The target is the catalytic subunit of molybdopterin synthase from Oceanococcus atlanticus, an enzyme of molybdenum cofactor biosynthesis.

Target sequence: MEADMHLTHNAIALEPLLASTSNACGASLLFTGTVREHNEGRPVNGMRYTAHEPLAEKALAEICREAEQQFAVATCHIVHRLGELRLGDISVAIVVHSAHRAAAYEASRFAIEALKARVPIFKQEFYTDGDARYLDGQTLDAAL

Starting design, an 85-residue minibinder: GPVEIEQLSDNRVVVEFRESDAEQVVRRIKRFMRRISIDESFKMEQRSEGGRRKVTLTSDEKDYFELMLIFLEILKEQYEQRERQ

The predicted pose of the binder on its target:
């Protein structure tokens, strides 16, 4: 059980995330990001997520600690999936456990925004015609 | 290709591109380094010759250097895609 705490190459298991609460908490909030069908007239086949894993693990851990401290929530935990994902697959899950719901919403919003801004995870969209494109505006592939 | 990458050592890489792209490419490299807060670990040297710019990036921080190599490969792919459009 030497889990890397924040990255996985497997499907994200949601039930353990929700079950990690305690009797001191009256609120749990789960956010998921999924690979979706793309607009703009170009069908999407899938998504590939890659990372510099040591630095991404460190950044995700830091975001979780910041969220817990800043919003006084009992738990903020992030798991991001790496590798090739199909439409509908969950790419990221964020769980927050707290005494009351207001702090949970704030921590979850902070965590996803910080993840997108600071974590070295790159995503590449695959199209049905066999083309592949790294998406502009990704956290580390800054738009011009 | 429009962006060429040559790793010279464990901590040193050269990226080469057309001078006409240089302002944009250099800006993207610098912006990436700042967003991740790794800019202070890198030495950046530039030289232009024959209508091309060569940028040499050196860092003693192994993880940061590895991350830079990943970013440069993404950059290369993006410029190759631009050429196909």

The site on the target includes Leu55 in a helix, Phe122 and Tyr134 in strands, and His52, Pro120 and Leu140 in loops. The binder lays its second helix across this largely nonpolar surface, while its first helix contributes Phe32. Every structure and every effect on binding described here comes from computation, with no experiment behind it. Each trial makes one change to the parent sequence, meaning the best binder so far.

What does Phe32Tyr do to the predicted strength of the complex?

Result: Nothing notable. In the binder's first helix, Phe32 rests against target Phe122 and Leu140. Tyrosine keeps both contacts and adds target Thr139, so the hydroxyl seems to fit without helping. Phenylalanine stays.

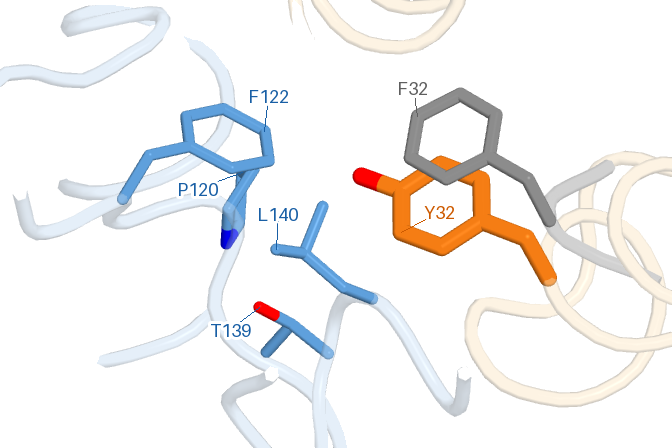
Phe32Tyr, with the old side chain in gray, the new one in orange, and target Pro120, Phe122, Thr139 and Leu140 in blue. Dashes in these pictures mark polar contacts in a single prediction; the text follows the consensus of the predictions, so the two can differ.

Compare the Gln24Glu variant with the parent sequence: which is predicted to bind more tightly?

Result: Neither; they look equivalent. Gln24, in the binder's first helix, only grazes target Leu144, and glutamate makes no lasting contact. The new charge appears to have no partner, and the change is dropped.

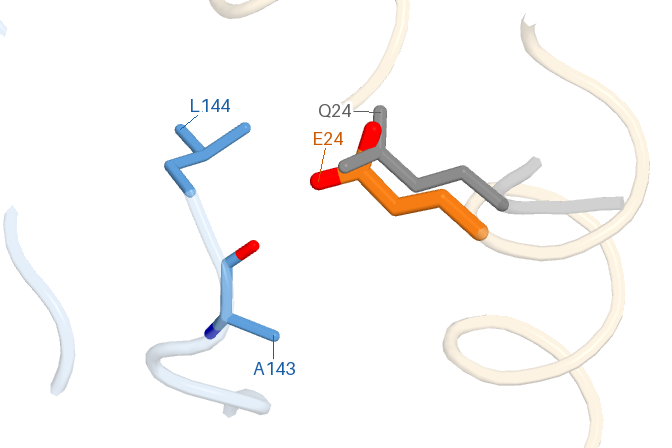
Gln24Glu, shown with target Ala143 and Leu144.

In your view, is Gln85Arg a gain or a loss for modelled binding?

Result: Seemingly neither; a wash. Gln85, in the loop that ends the binder, just brushes target Arg133. Arginine settles against nothing on the target, but there is little contact here to lose. The parent sequence stands.

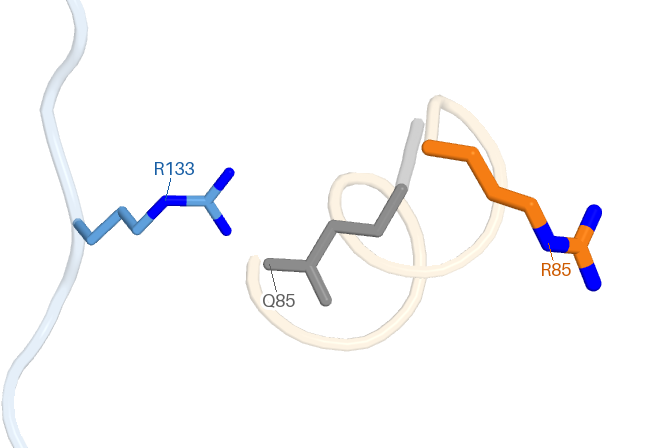
Gln85Arg, shown with target Arg133.

Does Ile70Met leave the predicted affinity where it is?

Result: No, predicted affinity increases. From the binder's second helix, Ile70 contacts target His52 and Phe122. Methionine keeps both and also reaches target Ala51, while binder Gln78 picks up target Tyr134. A longer, unbranched nonpolar side chain probably follows this surface more closely. Met70 joins the parent sequence.

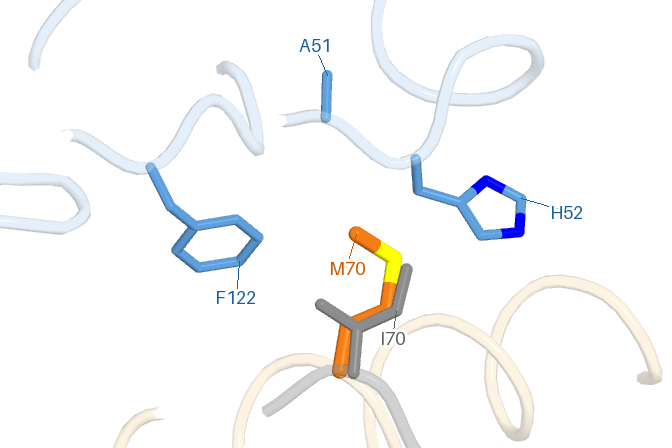
Ile70Met, shown with target Ala51, His52 and Phe122.

Is Met70Gly predicted to be deleterious, neutral or advantageous for binding?

Result: Deleterious, and severely so. Glycine has no side chain to put against target Ala51, His52 and Phe122, and the variant cannot be placed reliably on the target. Lost packing and glycine's tendency to destabilize helices are both plausible causes. Methionine stays.

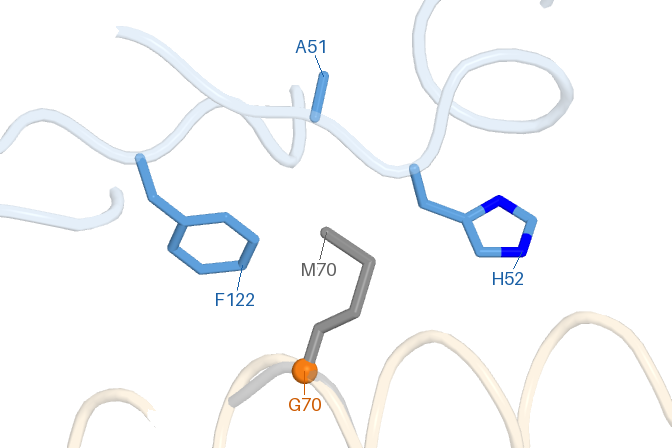
Met70Gly, laid onto the earlier design's pose, with target Ala51, His52 and Phe122.

Is Gln81Arg a predicted gain-of-affinity change?

Result: No, computed affinity is about the same. Gln81, late in the binder's second helix, hydrogen-bonds to the backbone of target Ala132 and lies against target Arg133. Arginine keeps both interactions and adds a salt bridge to target Asp131. The cost of shedding water, or the positive charge of Arg133, may offset that attraction. The change is not kept.

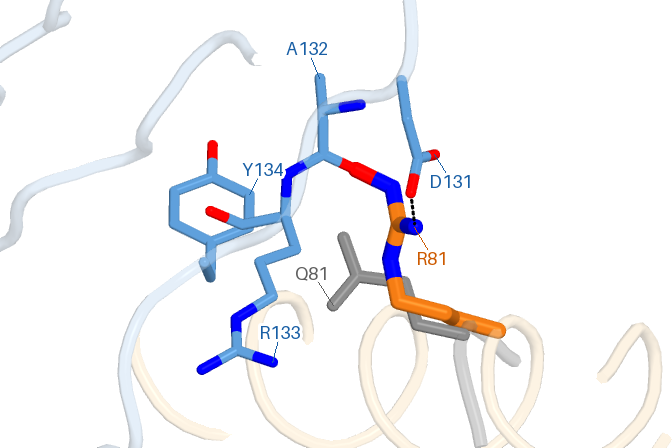
Gln81Arg, shown with target Asp131, Ala132, Arg133 and Tyr134.

What does Glu66Phe do to the modelled strength of the complex?

Result: It weakens it greatly. Glu66, in the binder's second helix, forms a hydrogen bond with target His52. Phenylalanine touches the histidine but cannot replace that bond. Binder Asp63 also loses its backbone hydrogen bond to His52, and binder Leu67 loses contact with it, suggesting that the bulky ring unsettles the whole cluster. Glutamate stays.

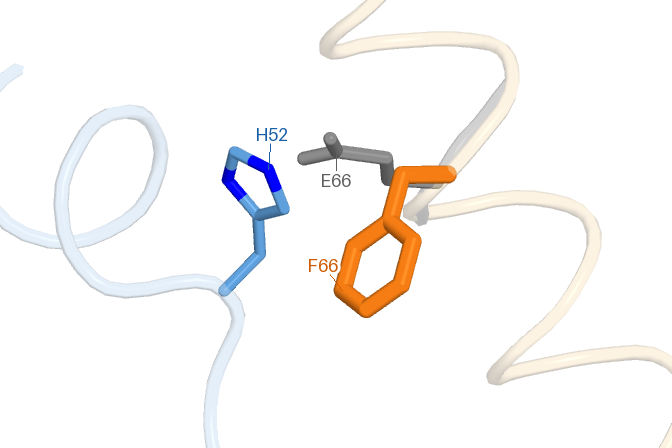
Glu66Phe, shown with target His52.

Set the Glu66Asn variant beside the parent sequence: which is expected to bind more tightly?

Result: The parent sequence, which is retained. Asparagine can form hydrogen bonds, but it is shorter than glutamate and uncharged, and it only skims target His52. Elsewhere, binder Ile36 loses contact with target Pro120. Polarity alone seems insufficient here; reach, charge or both probably matter.

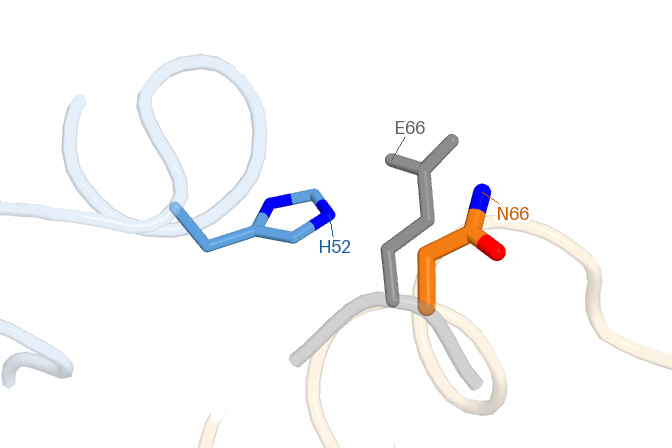
Glu66Asn, shown with target His52.

Would you call Glu77Asp a gain or a loss for predicted binding?

Result: Seemingly neither. At this position in the binder's second helix, either acid lies against target Tyr134. Binder Gln81 meanwhile trades its hydrogen bond to the backbone of target Ala132 for one to target Asp131. The exchange looks even, and the parent sequence keeps Glu77.

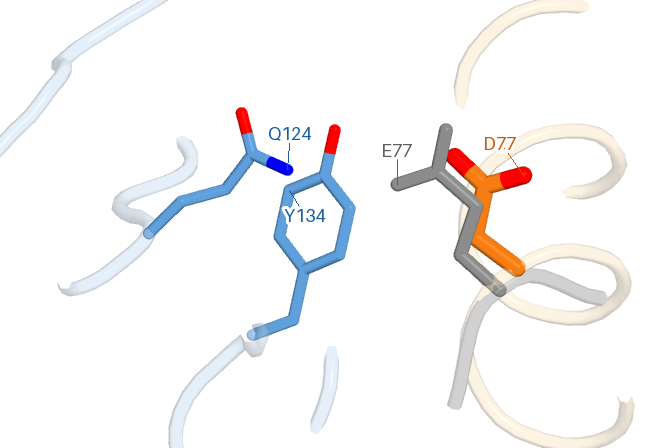
Glu77Asp, shown with target Gln124 and Tyr134.

Does Asp63Leu leave the computed affinity intact?

Result: Yes, it is essentially unchanged. Asp63, in the binder's second helix, contacts target His52 and Leu55 and makes a backbone hydrogen bond to His52. Leucine does all the same things. A bond made through the backbone needs no particular side chain, which may explain why such different residues serve equally. Aspartate remains.

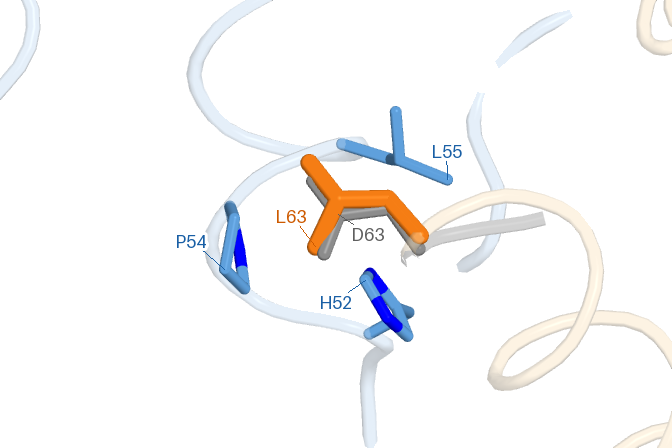
Asp63Leu, shown with target His52, Pro54 and Leu55.

Is Glu66Ala advantageous, neutral or deleterious to modelled binding?

Result: Deleterious. Alanine suits a helix, but its methyl group scarcely reaches target His52 and cannot hydrogen-bond to it. The backbone bond from binder Asp63 to that histidine disappears too. The missing polar contacts are the likely cost, and the change is dropped.

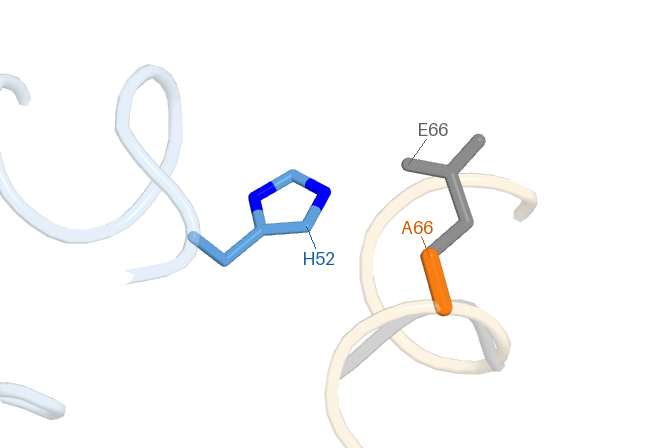
Glu66Ala, shown with target His52.

Does Ile74Val bring a gain in predicted affinity?

Result: No, it makes no real difference. Ile74, in the binder's second helix, sits against target Phe122 and Tyr134. Valine is one carbon smaller but still meets both rings, so that carbon appears dispensable. The parent sequence keeps isoleucine.

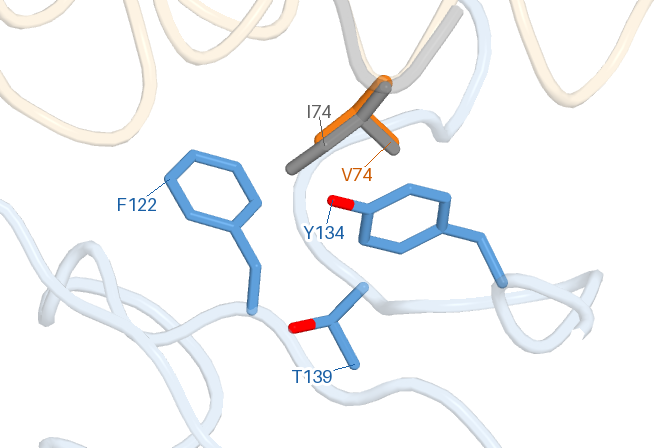
Ile74Val, shown with target Phe122, Tyr134 and Thr139.

What does Glu77Met do to the computed strength of the complex?

Result: Nothing notable. Binder Glu77 leans on target Tyr134, whereas methionine finds no stable partner. Taken with the aspartate trial, this suggests that the position contributes little, even though it touches the target. Glutamate stays.

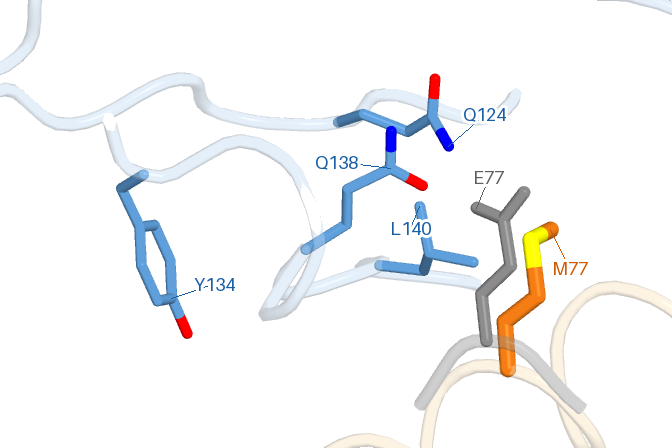
Glu77Met, shown with target Gln124, Tyr134, Gln138 and Leu140.

Compare the Ile36Met variant with the parent sequence: which is predicted to hold the target more tightly?

Result: The Ile36Met variant. Ile36, in the binder's first helix, contacts target Pro120 and Leu140. Methionine keeps Pro120, gives up Leu140, and reaches target Arg118, Val119 and Thr139. As at binder position 70, a flexible nonpolar chain seems to cover surface that branched isoleucine cannot. Met36 joins Met70 in the parent sequence.

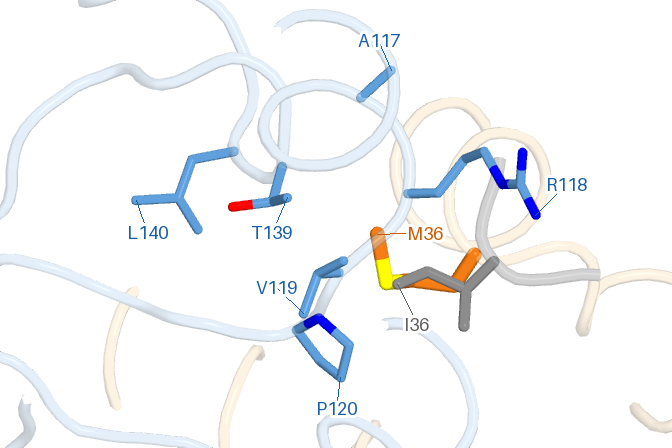
Ile36Met, shown with target Ala117, Arg118, Val119, Pro120, Thr139 and Leu140.

On this new parent sequence, would you judge Glu66Ala a gain or a loss for predicted binding?

Result: Seemingly a loss, as before. The hydrogen bond to target His52 again gives way to a glancing touch. Binder Tyr79 also loses target Leu144, a distant effect that the local contacts do not explain. Met36 apparently does not make Glu66 dispensable, and glutamate is retained.

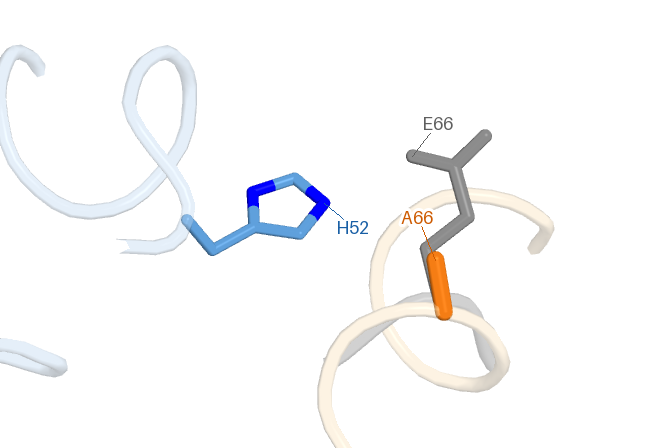
Glu66Ala in the binder carrying Met36, shown with target His52.

Does Leu67Ile leave the predicted affinity intact?

Result: No, predicted affinity drops sharply. Leu67, in the binder's second helix, nestles among target His52, Leu55, Pro120 and Phe122; isoleucine keeps only Leu55 and Pro120. Binder Asp63 loses its backbone bond to His52, and binder Met36 and Arg82 lose target Thr139 and Leu144, respectively. The two side chains are isomers, so shape is the likely cause: branching next to the backbone may alter how the helix sits. Leucine stays.

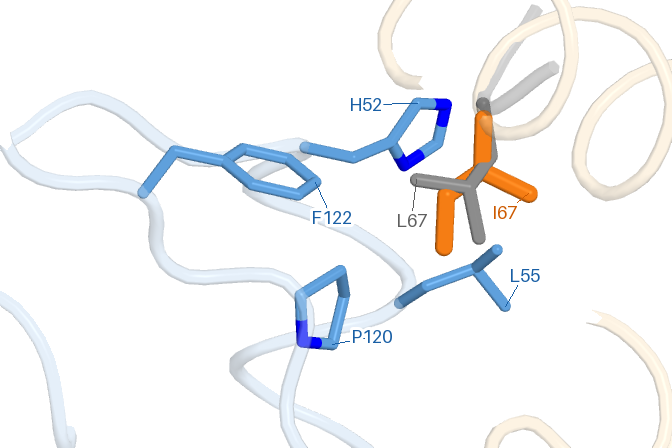
Leu67Ile, shown with target His52, Leu55, Pro120 and Phe122.

The best design overall is Ile36Met+Ile70Met. It is predicted to bind far better than the starting design, and its interface is modelled with confidence.

Final sequence: GPVEIEQLSDNRVVVEFRESDAEQVVRRIKRFMRRMSIDESFKMEQRSEGGRRKVTLTSDEKDYFELMLMFLEILKEQYEQRERQ

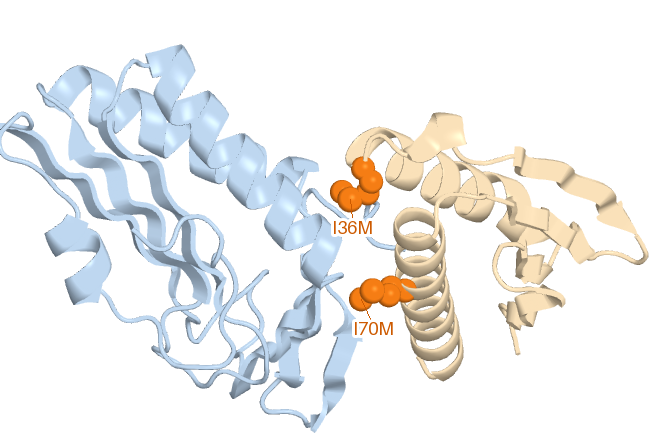
The whole final complex, with the target in pale blue, the binder in pale orange, and the Ile36Met+Ile70Met side chains as orange spheres.

What, then, does this target want from a binder? The predictions favor a second helix fitted closely around target His52 and Phe122. Binder position 66 does best with glutamate, which hydrogen-bonds to the histidine; position 67 with leucine, which touches both rings; and position 70 with methionine, which extends to target Ala51. On the first helix, they favor methionine at position 36, lying along target Arg118, Val119 and Pro120.

Around this core the predictions are more permissive. The binder accepts phenylalanine or tyrosine at 32, aspartate or leucine at 63, and isoleucine or valine at 74. The changes tried at 24, 77, 81 and 85 bring no benefit, even with an added salt bridge. What the predictions argue against is glycine at 70, isoleucine at 67, and any of the small, short polar or aromatic replacements tried at 66, all of which forfeit the hydrogen bond to target His52.